Mutating a nanobody against a bacterial DUF4911 domain-containing protein

The target was a bacterial DUF4911 domain-containing protein: MELVDRFRVPNRDVWFVQAVLTDCEGQAVVSLGEREADESIMSVLYDDSTKDELAPLFAYLVAVGKMVPVQQFE

The starting nanobody, numbered sequentially rather than by an antibody scheme, was: QVQLQESGGGLVQAGGSLRLSCTTSGFTSKPGISSWFRQAPGEEREFVGAIPRRGDVTDYADSVEGRFTISRDNAKNTFYLQMNSLKTEDTAVYYCARLRKSSNGPPKRKPSLVWGQGTQVTVSS

Computed backbone of the complex, before any changes:
């Protein structure tokens, strides 16, 4: 089952976040939405079977200030 | 078992250079990000920089950009922090960190980092 999580990423950090997430050898697919003035919405597609391996990476990137999860109305 | 071992801390004069090392063991390579943090007394732990598994360093904290460089030696399972043009403001305990990976159990639901013990860097004026 495929899962999609969305994050706000500062434009200056997009390249780093993308490099980290795509380095997972096909465990996640990253898609960028429209670029806004200061940030972009990044959609991350991954399989339910790999979510527990990816969750620490998402938490790390959030904790170091490189992305913010987008909830229902963000 | 995942472990990190730091070396290279010490006392250095302002304007000088120092190289920290972090040797890792017990990791599989995936997924991976290796990073440095620092903490001055009375302050919160601060992100310094990170290097992805493939060896490209794409981000540093603004306060160290242009002066610090992270690199990796995959053959030695070691990553480094080269610190140049050191300032007294760089005085802190430096920690290396890497994502903990489950090697033998059910997937973990909470993010966890494996931390080194920390090494003191003191920059004198």

Every structure and outcome here was a computed prediction, not a laboratory measurement.

The first variant combined I33L in the nanobody's CDR1 with R54H in CDR2. The starting design could not be placed reliably on the target, so neither original residue had known contacts. Predicted binding was reduced, and the variant's equally uncertain placement offered no explanation.

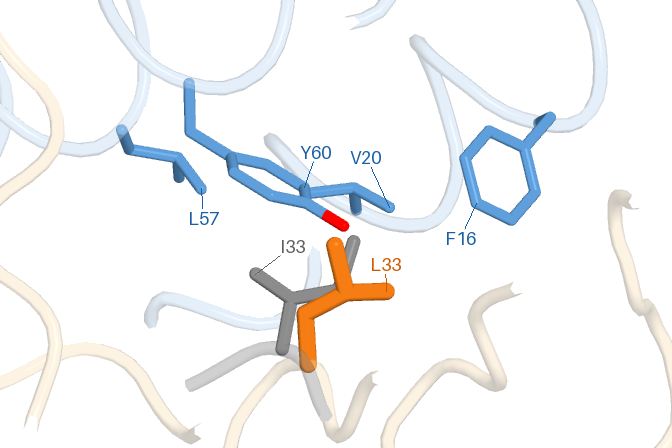
I33L near target F16, V20, L57 and Y60, with the old side chain in gray, the new one in orange and target residues in blue. Only one of the repeated predictions is pictured each time, with dashes for its possible hydrogen bonds; the description keeps to bonds found in a majority of the models.

Next, R109S removed a positive charge from CDR3 of the starting design. This variant underperformed in silico, with no dependable contacts to show why.

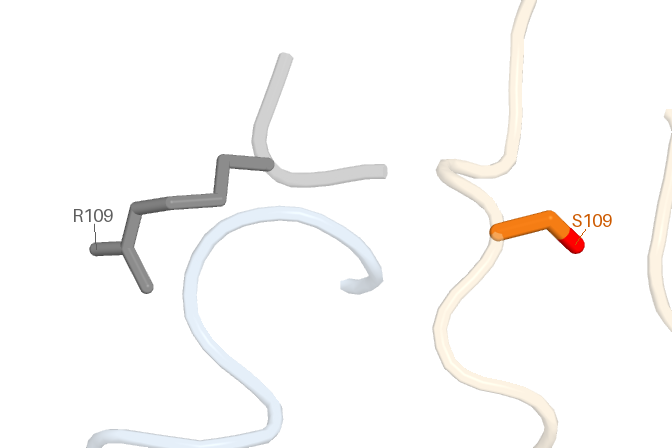
R109S, with the old binder overlaid on the new pose and no target residue near enough to draw.

K30S, R53G and P107D changed one residue in each CDR, removing two positive charges and adding a negative one. Predicted binding was essentially unchanged and the pose remained unresolved, so the starting design was kept.

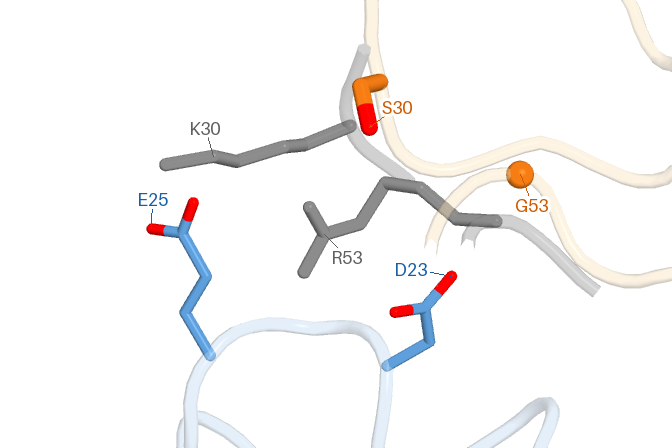
R53G and K30S, shown with target D23 and E25.

A related variant joined R53G to K30D and P111G. The modelled interaction got weaker. Without a trustworthy pose, the effects of altered charge and a more flexible backbone could not be separated.

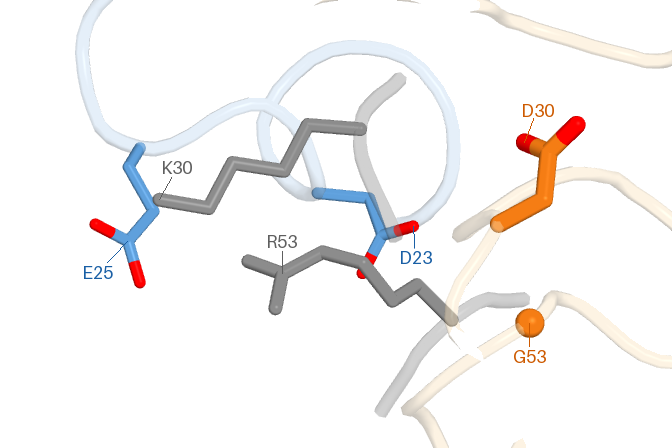
R53G and K30D, shown with target D23 and E25.

Still on the starting design, I33V trimmed a CDR1 side chain and G55T added one in CDR2. Predicted binding improved, making this the best design so far. A credible pose emerged, with binder V33 against target V20 and Y60, while binder T55 only grazed target A19. Valine may have fitted that hydrophobic patch better than isoleucine or leucine, but threonine could also have helped by restraining CDR2.

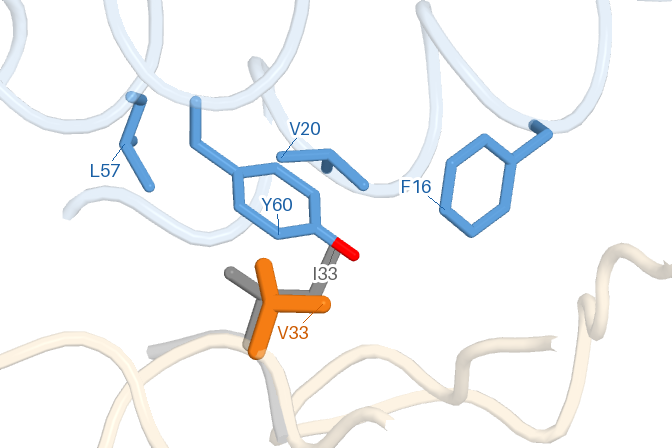
I33V among target F16, V20, L57 and Y60.

On this new background, S35V replaced a CDR1 serine that hydrogen-bonded to target Y60. Predicted binding was sharply reduced, and the pose became unreliable. Valine has no hydroxyl and is bulkier, so it probably both removed the bond and crowded the tyrosine.

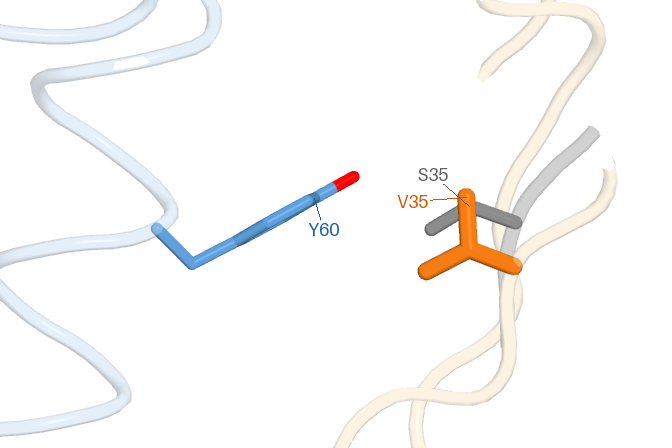
S35V beside target Y60.

P52T was then paired with S112Y. The CDR2 proline rested on target F16 and V20, whereas the CDR3 serine had no consistent partner. The variant underperformed badly in silico and lost its defined placement. Giving up a rigid, nonpolar ring on a hydrophobic surface was a plausible cause, although the pairing did not isolate it.

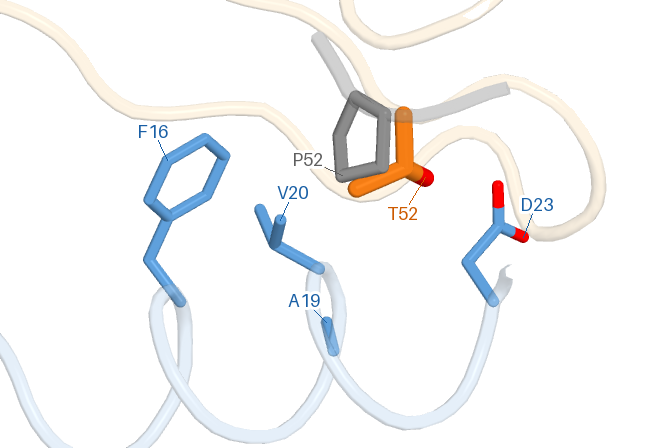
P52T near target F16, A19, V20 and D23.

Another variant carried R53G, P107D and P111G. Binder R53 hydrogen-bonded to target D23, while in CDR3, P107 lay against target A55 and P111 against target A59, Y60 and A63. The modelled interaction weakened. G53 retained the bond from its own backbone but lost the one to the backbone of D23, and neither proline replacement kept steady contact. Any of these losses could have contributed.

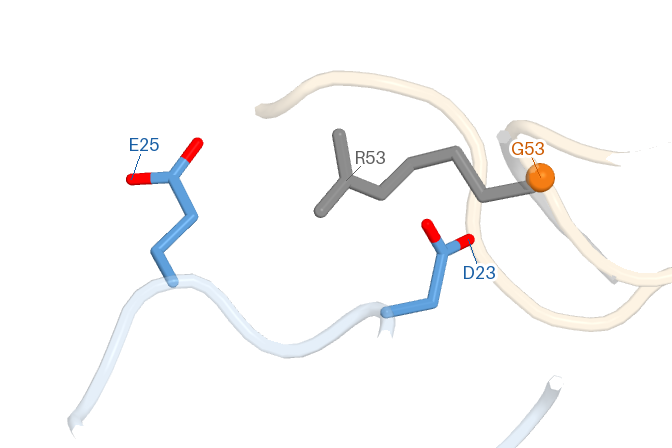
R53G near target D23 and E25.

R53G was also combined with S112Y, changing the arginine bonded to target D23 and the serine that lacked a partner. Predicted binding was greatly reduced. No reliable pose remained to show whether one mutation or both were responsible.

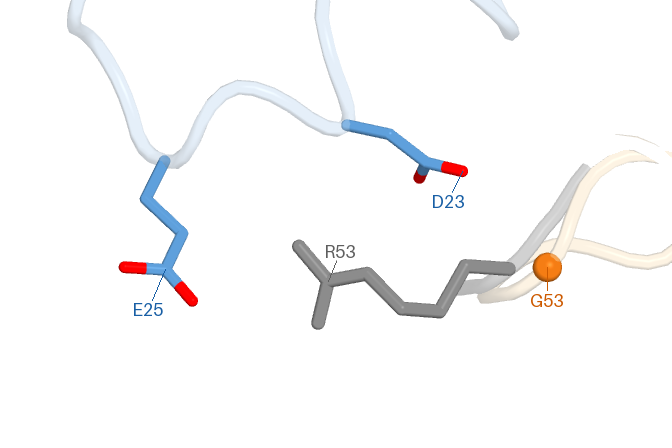
R53G, shown with target D23 and E25.

T58V and L99I altered a CDR2 threonine that brushed target F16 and a CDR3 leucine seated against target P56, L57 and Y60. The modelled interaction became much weaker, and the pose uncertain. Isoleucine's shape may have fitted poorly, or the threonine hydroxyl may have supported the nanobody's own structure.

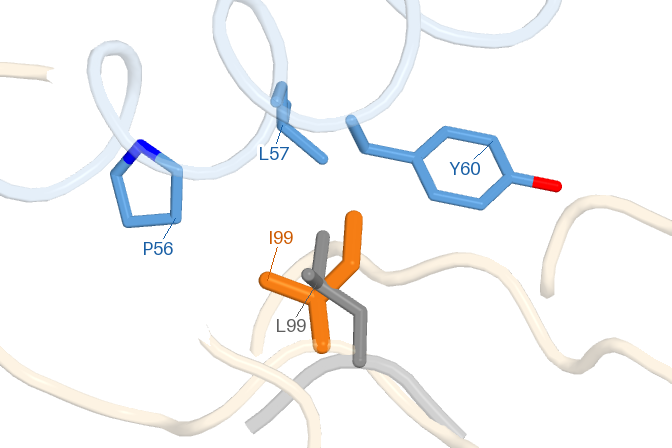
L99I beside target P56, L57 and Y60.

G32L in CDR1 was tried together with P52T and S112Y. Of the original residues, only P52 had steady contacts, with target F16 and V20. This variant strongly underperformed in silico and could not be placed with confidence. Both variants containing P52T had now fared alike, though both also contained S112Y.

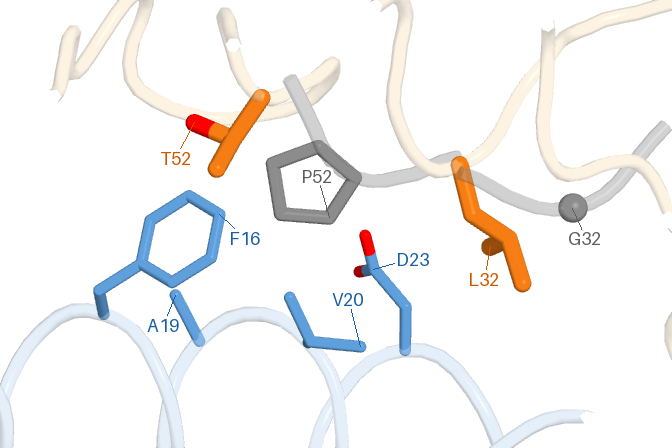
P52T and G32L, shown with target F16, A19, V20 and D23.

G32L next appeared with L99V and P106V. Binder G32 and P106 had no lasting contacts, while L99 touched target P56, L57 and Y60. The variant outperformed the best design so far in silico, and all three mutations were carried forward.

Binder L32 now reached target E53 and L57, the smaller V99 kept target P56 and Y60, and V106 remained unengaged. Binder S102 also gained packing and a backbone-to-backbone hydrogen bond with target D52. Leucine may have taken over the surface that position 99 vacated, letting CDR3 settle differently, but no single mutation could be credited.

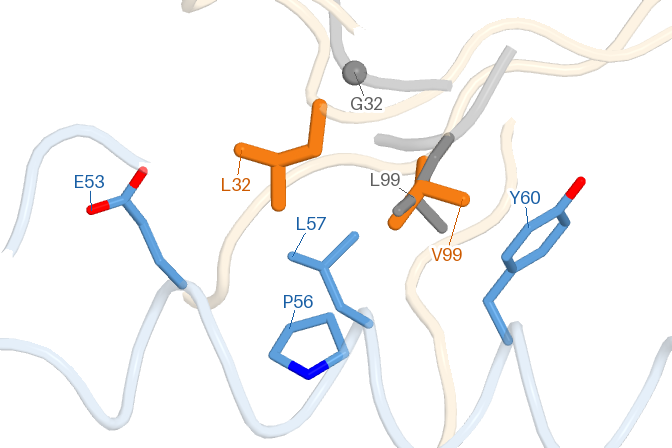
L99V and G32L near target E53, P56, L57 and Y60.

S112Y was then made alone, at a serine that now skimmed target P56. The modelled interaction got stronger, and this became the best design so far. The tyrosine lay against target P56, A59 and Y60, while neighboring binder P111 gave up its contacts with the latter two. The broad ring probably covered this helical face better. The earlier losses in variants containing S112Y therefore seemed to reflect its companion mutations or the older background.

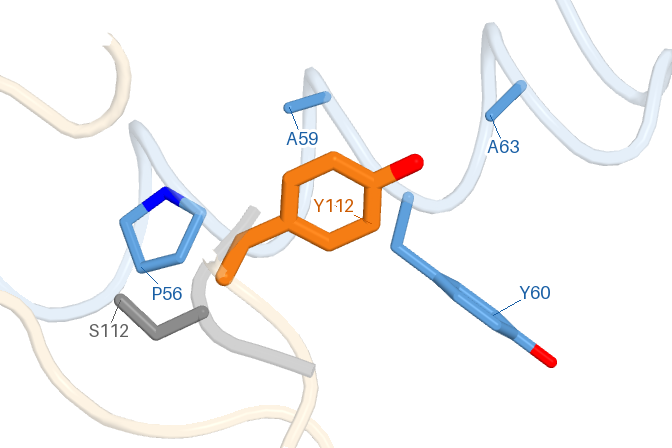
S112Y beside target P56, A59, Y60 and A63.

R53K, T55D and R100K came next. Binder R53 hydrogen-bonded to target D23, T55 lightly touched target A19 and D23, and R100 grazed target P56. Predicted binding fell steeply. K53 still bonded to the backbone of D23 but lost the bond from its own backbone, D55 made no steady contact, and K100 still grazed P56. The unmutated binder R54 also lost its salt bridge to D23. A new negative charge near that target aspartate may have unsettled the loop, as might the swap to lysine.

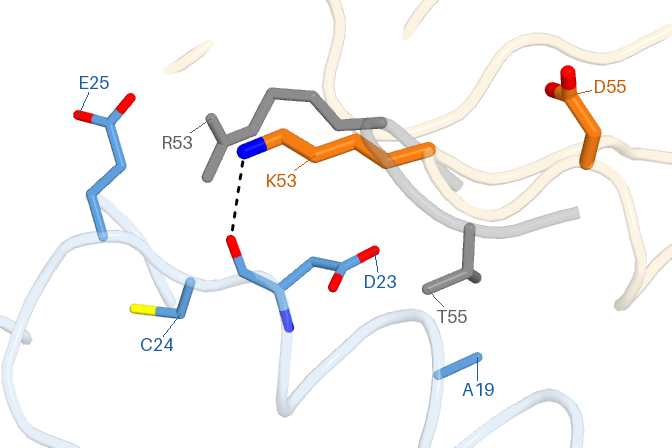
R53K and T55D near target A19, D23, C24 and E25.

L32A, R54Y and L113Y involved all three CDRs. Binder L32 had packed against target E53 and L57, R54 had held target D23 through hydrogen bonds and a salt bridge, and L113 had leaned on target Y60. The modelled interaction was far weaker, with no dependable pose. Lost packing, lost charge pairing and crowding at Y60 were all possible causes.

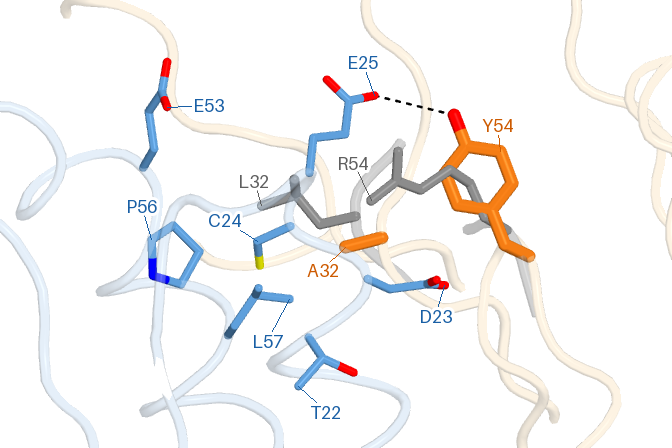
R54Y and L32A, shown with target residues including D23, E25, E53 and L57.

T55N and V57W both fell in CDR2, where the threonine just reached target A19 and D23 and the valine nestled against target W15, F16 and A19. The variant underperformed by a wide margin in silico, and its placement became uncertain. Tryptophan was perhaps too large for the valine's space, although a contribution from asparagine could not be excluded.

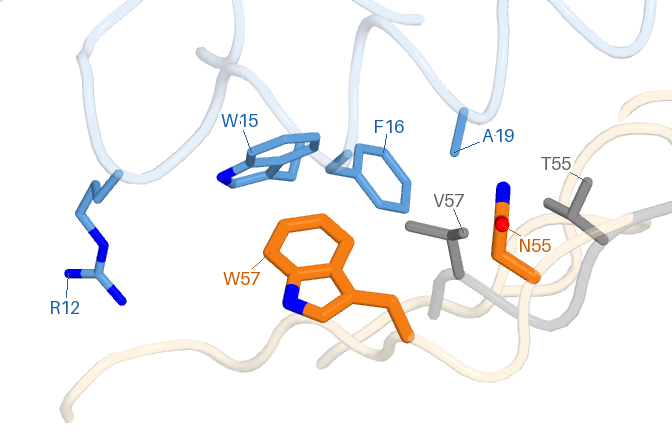
V57W and T55N near target R12, W15, F16 and A19.

The best design overall carried G32L, I33V, G55T, L99V, P106V and S112Y. Its predicted binding was greatly improved over the start, with moderate confidence in the modelled interface. Its sequence was: QVQLQESGGGLVQAGGSLRLSCTTSGFTSKPLVSSWFRQAPGEEREFVGAIPRRTDVTDYADSVEGRFTISRDNAKNTFYLQMNSLKTEDTAVYYCARVRKSSNGVPKRKPYLVWGQGTQVTVSS

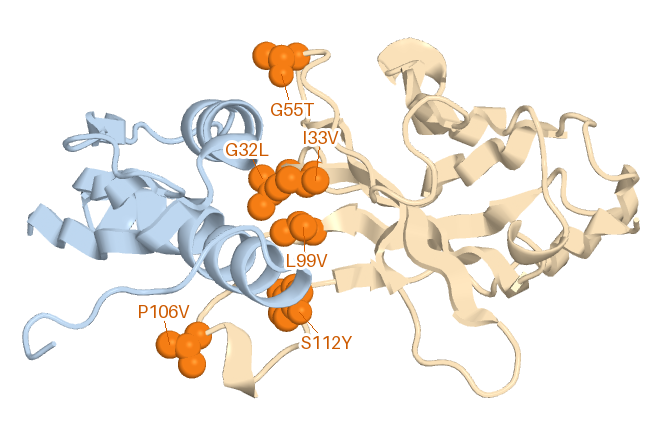
The final complex, with the target in pale blue, the binder in pale orange and side chains that differ from the start as orange spheres.

Against this target, the predictions favored nonpolar side chains of matching size on the helical surface around F16, V20, P56, L57 and Y60. On the binder, that meant compact valines at 33, 57 and 99, leucines at 32 and 113, proline at 52 and an aromatic ring at 112, with framework F37 and F47 covering target V64. They also favored specific polar partners: a small hydroxyl at binder 35 for target Y60, arginines at 53 and 54 for target D23, and the backbone of 102 for target D52. Binder D59 and D62 formed salt bridges with target K66 and R12, respectively, but were never varied.

Among the interface positions, the evidence was clearest for binder S35 and Y112, each tested by a single mutation. The predictions argued against trading that serine for valine and, more tentatively, against replacing P52, putting a bulky ring at 57, or removing the arginines or adding negative charge opposite target D23.